The binder covered a surface of a Pseudomonas MarR family winged helix-turn-helix transcriptional regulator that spanned strands, loops and a helix. At its centre, target Pro52 and Gly53 lay in a loop beside strands carrying target Glu84, Leu86 and Leu96 through Phe99. Charged target residues Glu58, Asp90 and Lys94 bordered this region, and a helix carrying target Ala101, Ala104, Leu108 and Arg112 extended it.

Target sequence: MLDLKNVTTQQTAMEAFFFGYQAFTAKADEMLARRGLSRVHHRILFFIAKYPGLSMKELLAYLGVSKQALNTPLRQLLEMGLVESLTAADDKRKRLLGFTAEGAKLELALRREQAKLLQRAFGDVGEDAVKGWLEVNQALGNSHQAGSTERL

The starting design was a 69-residue minibinder that met this surface mainly through its second helix.

Starting binder sequence: SLEELIELFLEILEKLIEHLKEVRKKIEEKGVGGISSESKIRAYQRAKYYIDVLIALAEEIIEEIKASQ

Predicted structure:
């Protein structure tokens, strides 16, 4: 049985998390790099996929970044025709974000590649390990999650 | 037979993709409208994205079935 307070067990977990994440993102990073895009763009695409039509305020909250840090990568996605922005008639301060057809195609291709990696890894280790992995990652994510998502 | 049902399923998926692409094109041409509330814009973006998800999923299923033949 693993000793959860043991430094060696913690070091092994940190290394496994680092290399697992590196492997998880490798193909998506490659696909993004071919278009001159990076992980910040991928995170924007992820939240637009999760909440089509989300506002700029909501996107900033989910990313946990300043408006200044968001402006350049978002402008790039708009200029490349991957994302579109529409202004609400009932609140002209609200910009609402969605995909173009090409943006949705890219996001779905990125998601497909990551799903393939997960499916292979899950098949290799079995259901009990997957449950444990989900539980640990959910515990980490819950303790880190910035604010409640408003009211979406 | 199972093979006949699978062929019918492939036919249905191919026609679904064709119709979804037609609808998607019409939605893109028409847009959300010039004066639209926040709720209409959110519904518009959801509809567009979910149509694109359905097309992508159907294409993936067709690929997998054809690769196994």

All structures and binding outcomes described here came from computation, and none was measured in an experiment. Each design was compared with the baseline, the best design up to that point. Residues belong to the binder unless identified as the target's.

## Design 1: Positions 46 and 52

Arg46 to Asp with Asp52 to Pro was predicted to be damaging. Arg46 had rested against target Pro52, and Asp52 against target Ala104, but the edited binder could not be placed reliably. Proline lacks a backbone amide hydrogen and may have disturbed the binding helix, although its effect was not isolated.

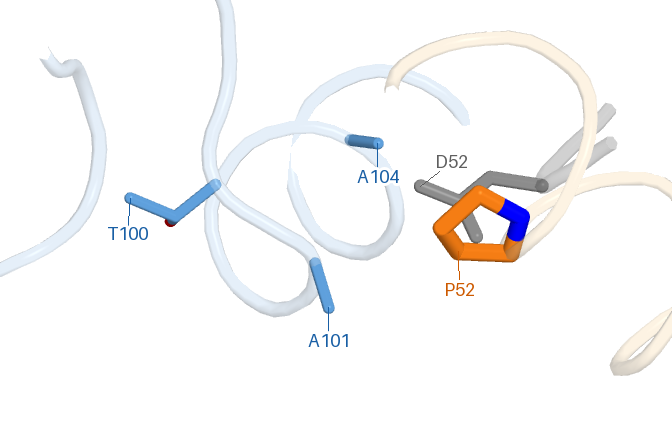
Binder Asp52 to Pro near target Thr100, Ala101 and Ala104, with the old side chain in gray, the new one in orange and target residues in blue. Each close-up shows one of several predicted models, with close polar atoms joined by dashes; the description keeps to bonds found in a majority of the models.

## Design 2: Position 42

With Arg42 to Glu alone, the design was predicted to bind worse. Arginine had contacted target Gly53 and formed a salt bridge with target Glu58. No dependable bound arrangement emerged afterwards, plausibly because the charge reversal turned attraction into repulsion.

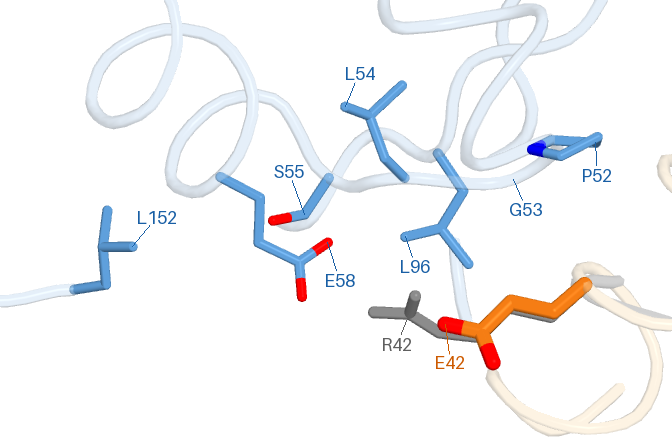
Binder Arg42 to Glu near target Gly53, Glu58 and Leu96.

## Design 3: Positions 24 and 46

Arg24 to Glu and Arg46 to Gln were predicted to be tolerated, and the baseline stood. Position 24, in the first helix, lost only glancing contacts with target Phe99 through Ala101. Gln46 lay against target Pro52 as arginine had, suggesting that this contact needed no positive charge.

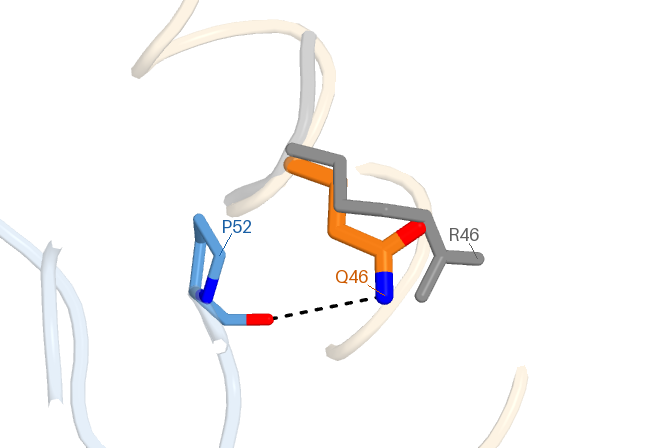
Binder Arg46 to Gln beside target Pro52.

## Design 4: Position 45

Gln45 to Tyr was predicted to be advantageous and was carried forward. Glutamine had contacted target Pro52, Gly53 and Gly98 and hydrogen-bonded to target Glu84. Tyrosine preserved these interactions and added packing against target Glu84, Leu86 and Leu97. Its broad ring probably covered the junction of loop and strands more fully.

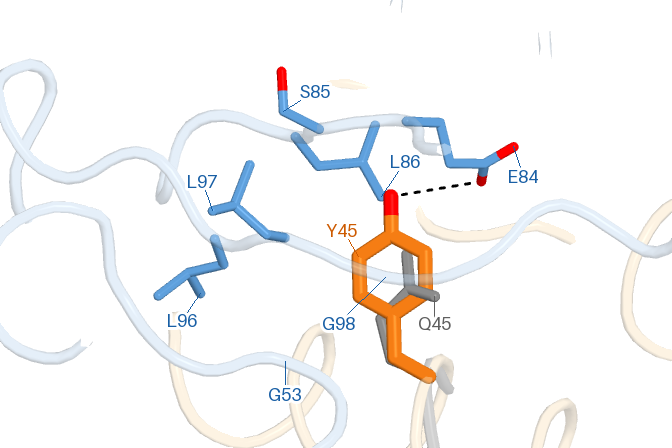
Binder Gln45 to Tyr near target Gly53, Glu84, Leu86, Leu97 and Gly98.

## Design 5: Positions 38, 42 and 63

The combination of Glu38 to Asp, Arg42 to Asn and Glu63 to Lys was predicted to bind far worse. Asp38 kept the salt bridge to target Lys94 but lost packing against target Lys94 and Leu96. Asn42 hydrogen-bonded to the backbone of target Gly53 but gave up the bridge to target Glu58, while Lys63 lost one to target Arg112. Shorter reach and lost charge pairing may both have contributed.

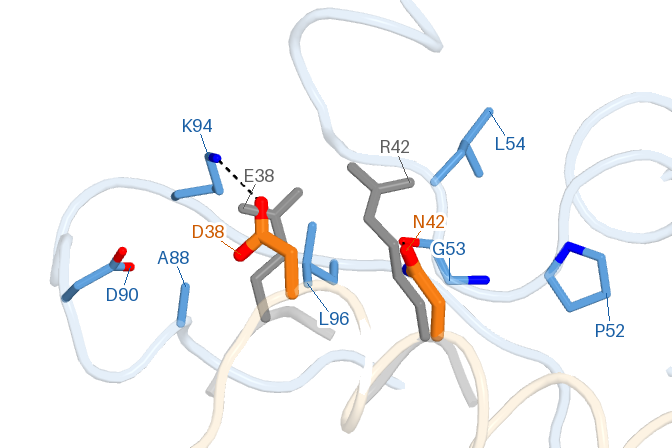
Binder Glu38 to Asp and Arg42 to Asn near target Gly53, Asp90, Lys94 and Leu96.

## Design 6: Positions 36, 38 and 42

Ser36 to Glu, Glu38 to Ile and Arg42 to Leu were together predicted to be damaging. Loop position 36 retained its backbone hydrogen bond to target Ala89. Ile38 lay against target Ala88, Asp90 and Leu96, and Leu42 against target Gly53, but this packing apparently did not replace the salt bridges to target Lys94 and Glu58.

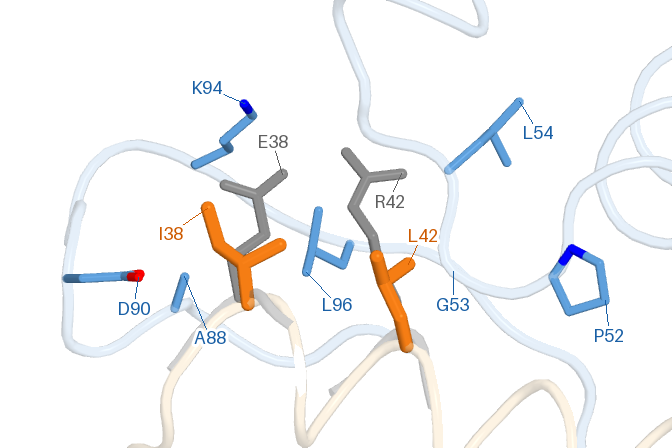
Binder Glu38 to Ile and Arg42 to Leu near target Gly53, Ala88, Lys94 and Leu96.

## Design 7: Positions 38 and 41

Glu38 to Lys with Ile41 to Ala was predicted to be severely damaging. Lys38 placed a positive charge near target Lys94, formerly its position's salt-bridge partner. Ile41 had nestled against target Leu86, Ala88 and Leu96, whereas alanine only grazed the leucines. Repulsion and reduced hydrophobic burial were both plausible causes.

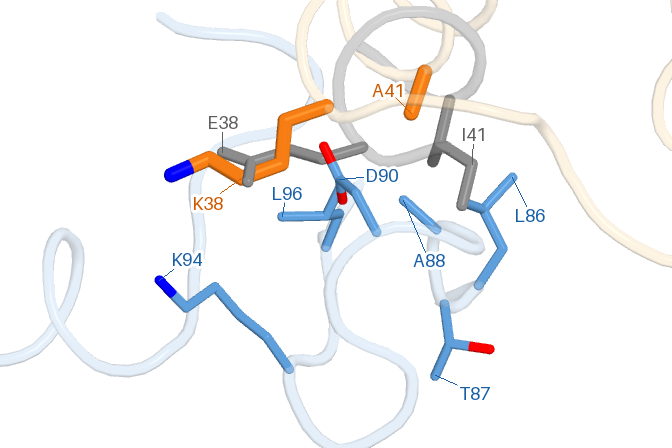
Binder Glu38 to Lys and Ile41 to Ala near target Leu86, Ala88, Lys94 and Leu96.

## Design 8: Positions 32 and 60

Val32 to Ser and Glu60 to Asp left predicted binding about the same and were not retained. Loop position 32 lost its contact with target Leu86, which therefore seemed dispensable. Asp60 preserved glutamate's packing and salt bridge with target Arg112.

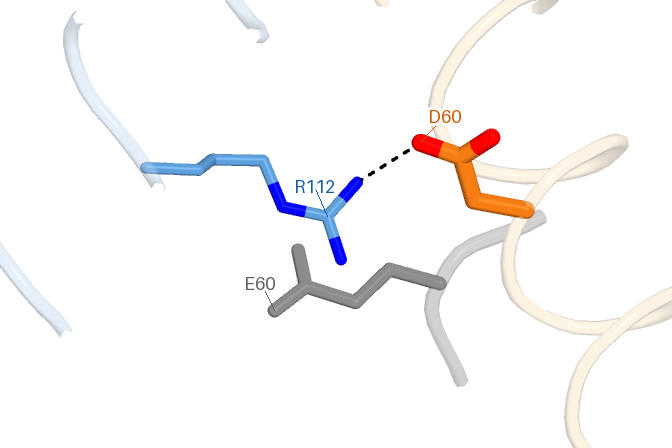
Binder Glu60 to Asp beside target Arg112.

## Design 9: Positions 38 and 41

With Glu38 to Tyr and Ile41 to Tyr, the design was predicted to bind far worse. The original pair had bridged to target Lys94 and covered target Leu86, Ala88 and Leu96. The new complex was too uncertain to assign contacts, though two bulky rings may have been difficult to fit here.

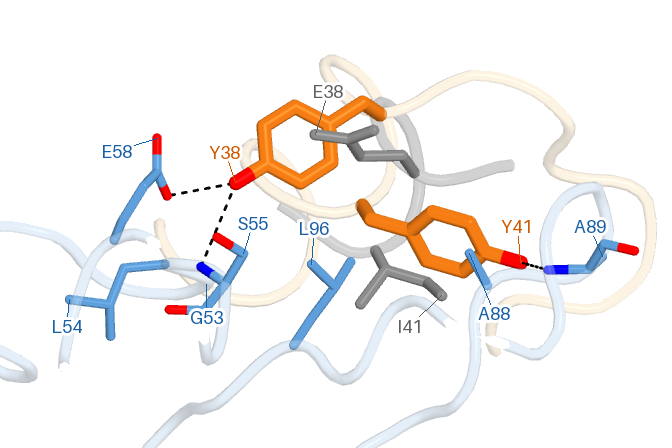
Binder Glu38 to Tyr and Ile41 to Tyr with target Glu58, Ala88 and Leu96.

## Design 10: Positions 14 and 60

Glu14 to Pro with Glu60 to Trp was predicted to bind better, and both edits entered the baseline. Trp60 gave up the salt bridge to target Arg112 but lay against both that residue and target Leu108. Position 14 had no consistent target contact before or after. Broader coverage by tryptophan was thus the likelier explanation, although neither edit was tested alone.

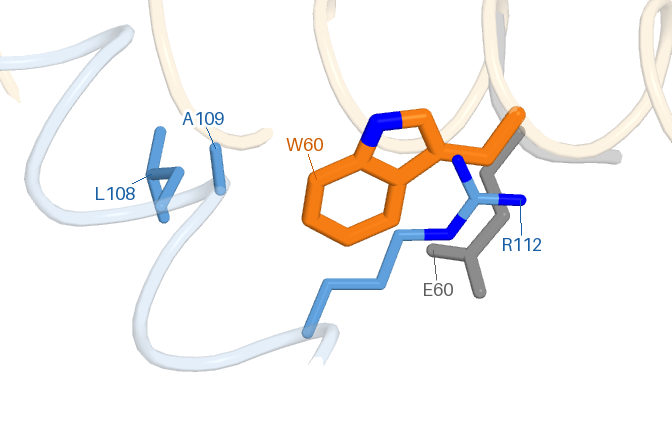
Binder Glu60 to Trp near target Leu108, Ala109 and Arg112.

## Design 11: Positions 24 and 45

Arg24 to Lys and Tyr45 to Val were predicted to be severely damaging. Valine reached only target Pro52 and Gly53, losing tyrosine's strand contacts and hydrogen bond. Lys24 also loosened a contact with target Ala101, but the uncovered strands seemed the greater loss.

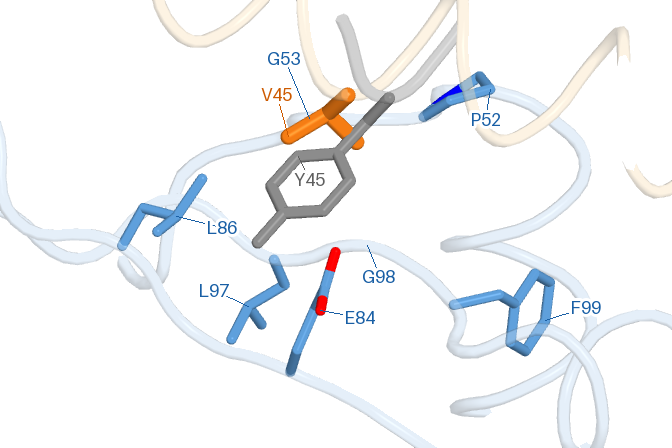
Binder Tyr45 to Val near target Pro52, Gly53, Glu84 and Leu86.

## Design 12: Position 21

Lys21 to Glu was predicted to be tolerated and was not kept. Neither side chain engaged the target steadily from this first-helix position, which probably explained why reversing the charge mattered little.

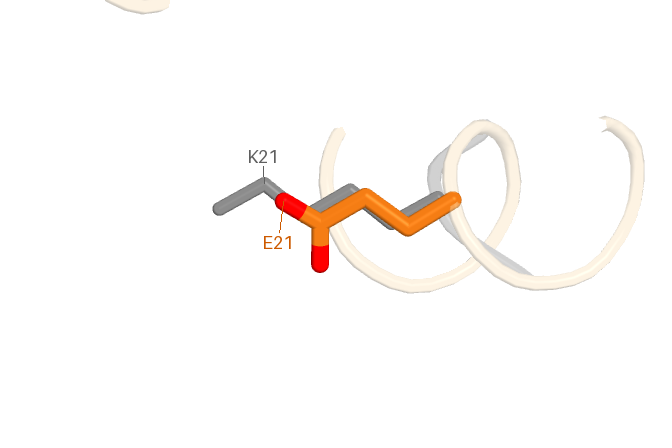
Binder Lys21 to Glu, with no target residue near enough to draw.

## Design 13: Positions 3, 53 and 60

A design with Glu3 to Lys, Val53 to Leu and Trp60 to Glu was predicted to bind worse. Position 3 stayed outside the interface. Glu60 recovered its salt bridge to target Arg112 but lost target Leu108, which Leu53 only brushed where valine had packed. Covering this leucine appeared more valuable than the charge pair.

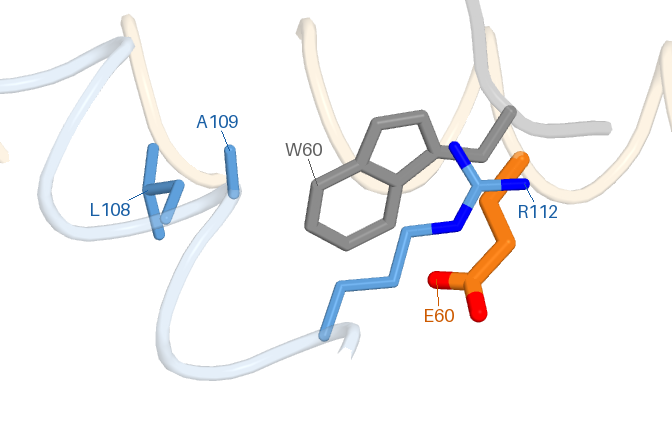
Binder Trp60 to Glu near target Leu108, Ala109 and Arg112.

## Design 14: Positions 44 and 45

Tyr44 to Leu with Tyr45 to Trp was predicted to be tolerated, leaving the baseline unchanged. Trp45 extended to target Ser85 and Leu96 but made no hydrogen bond to target Glu84, and position 44 lost contact with target Leu86. The centre apparently accommodated a larger ring, although gains and losses may have cancelled.

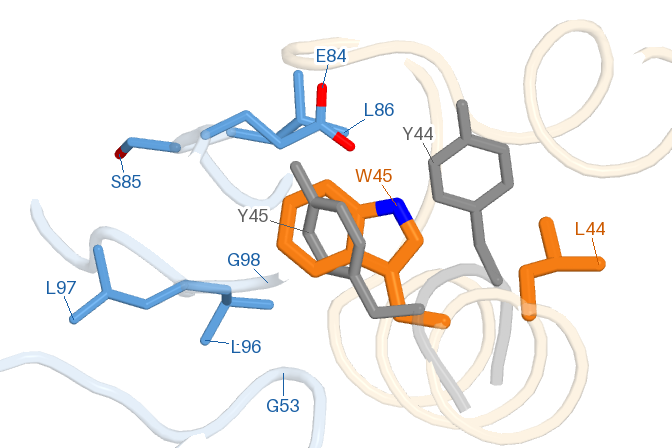
Binder Tyr44 to Leu and Tyr45 to Trp near target Glu84, Ser85, Leu86 and Leu96.

## Design 15: Positions 37, 56 and 64

Ser37 to Asp, Ala56 to Phe and Glu64 to Ala were predicted to be neutral together and were not adopted. Phe56 kept alanine's contact with target Leu108 and added target Ala109 and Arg112. Asp37 brought a negative charge near target Asp90, possibly offsetting that packing. Position 64 lost only a marginal contact with target Arg112.

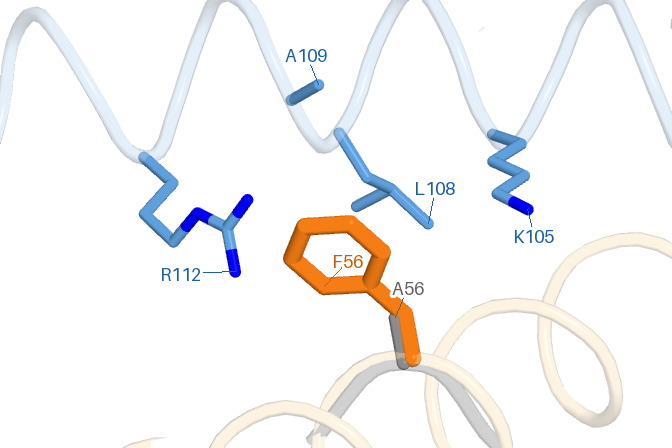
Binder Ala56 to Phe near target Lys105, Leu108, Ala109 and Arg112.

## Design 16: Positions 39, 45 and 60

With Ser39 to Glu, Tyr45 to Gln and Trp60 to Glu, the binder was predicted to bind far worse. Position 39 made no lasting contact in either form. The two reversions provided polar links to target Glu84 and Arg112 but surrendered ring contacts with target Leu86, Leu97 and Leu108, again pointing to the value of broad packing.

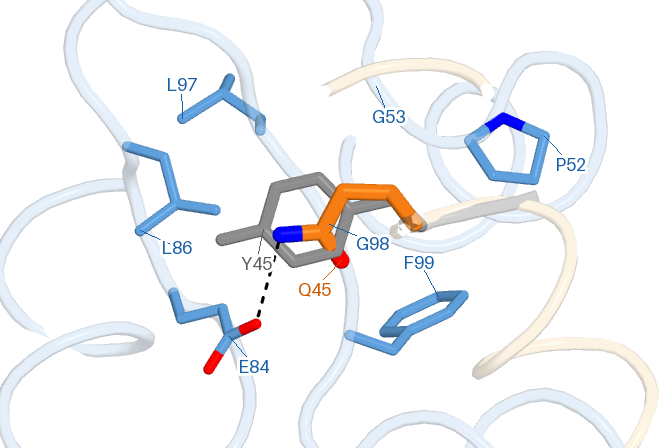
Binder Tyr45 to Gln near target Pro52, Glu84, Leu86 and Leu97.

## Design 17: Positions 24, 48 and 52

Arg24 to Lys, Lys48 to Pro and Asp52 to Leu were predicted to be highly damaging. Position 24 lost target Ala101, and position 48 its salt bridge to target Glu84. Leu52 kept target Ala104 and gained target Leu108, but Tyr49 and Val53 lost that leucine, and Tyr45 its hydrogen bond. Such dispersed changes suggested that proline had distorted the binding helix.

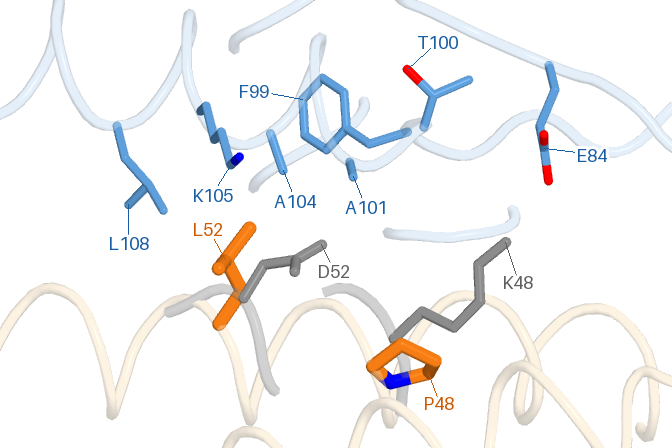
Binder Lys48 to Pro and Asp52 to Leu near target Glu84, Ala104 and Leu108.

## Design 18: Positions 24, 45 and 52

Combining Arg24 to Lys, Tyr45 to Arg and Asp52 to Ser gave a design predicted to bind far worse. Arg45 retained tyrosine's packing partners and formed a salt bridge with target Glu84, so its contacts did not explain the result. Losses elsewhere may have mattered: positions 24 and 52 left target Ala101 and Ala104, respectively, and Tyr49 and Val53 left target Leu108.

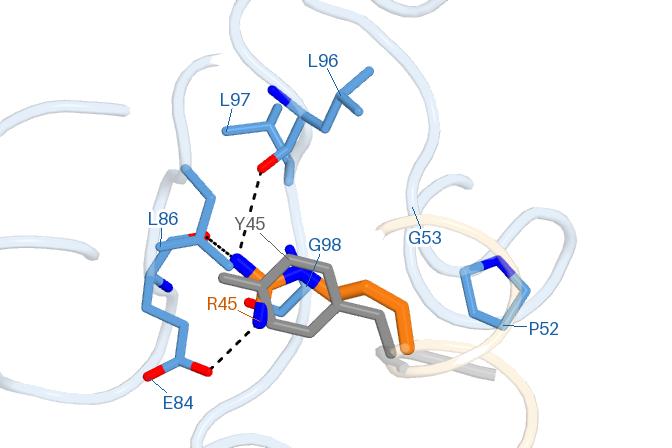
Binder Tyr45 to Arg near target Glu84, Leu86, Leu96 and Gly98.

## Design 19: Positions 37, 45 and 52

Ser37 to Ala, Tyr45 to Phe and Asp52 to Tyr were predicted to be advantageous, and all were kept. Ala37, like serine, only skimmed the loop around target Asp90. Phe45 lost the hydrogen bond to target Glu84 but added target Leu96 to its packing, suggesting that the hydroxyl was dispensable. Tyr52 spread over target Thr100, Ala101 and Ala104, where aspartate had covered only the last. These small side chains may have left room for a ring, although no edit could be credited alone.

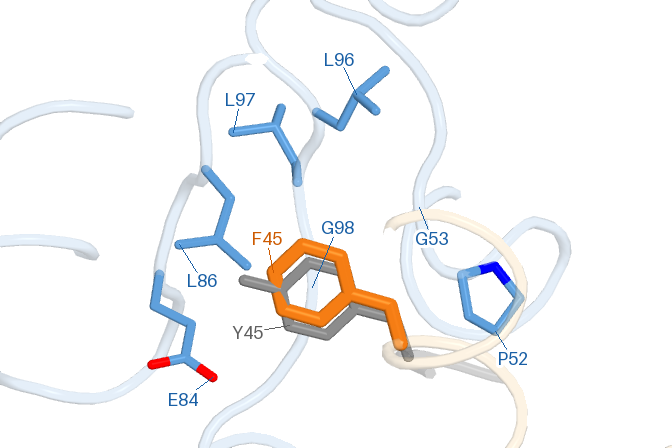
Binder Tyr45 to Phe near target Pro52, Glu84, Leu86 and Leu96.

## The resulting interface

Design 19 was the best overall and was predicted to bind far better than the start. It carried Glu14 to Pro, Ser37 to Ala, Gln45 to Phe, Asp52 to Tyr and Glu60 to Trp.

Final binder sequence: SLEELIELFLEILPKLIEHLKEVRKKIEEKGVGGISAESKIRAYFRAKYYIYVLIALAEWIIEEIKASQ

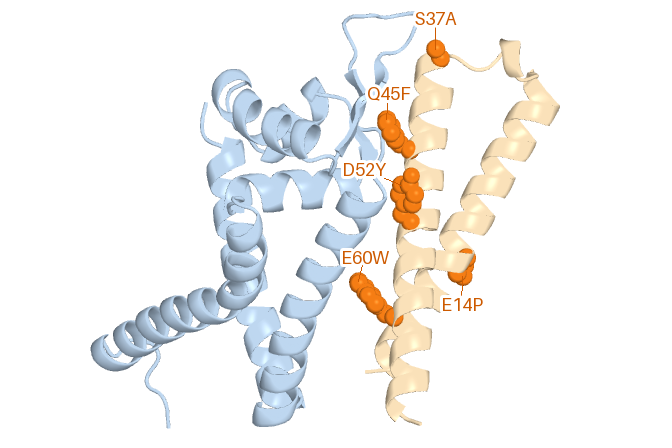
The final complex, with the target in pale blue, the binder in pale orange and side chains that differ from the start as orange spheres.

The predictions favored an intact binding helix presenting broad aromatic side chains. The clearest case was position 45, where Tyr, Phe or Trp spanned target Pro52, Gly53 and the adjoining strands. Combined edits also supported Trp60 over target Leu108 and Arg112, and Tyr52 over target Ala101 and Ala104. Near the start of the helix, the predictions favored a positive Arg42 opposite target Glu58 and, less directly, a long acidic Glu38 beside target Lys94 and a medium-sized hydrophobic Ile41 against target Leu86 and Leu96.

The changes to avoid, as modelled, were removing or reversing those charges, making position 41 much smaller or larger, replacing the ring at position 45 with Gln, Val or Arg, uncovering target Leu108, and placing proline within the binding helix. Most of these cautions rested on several edits made together.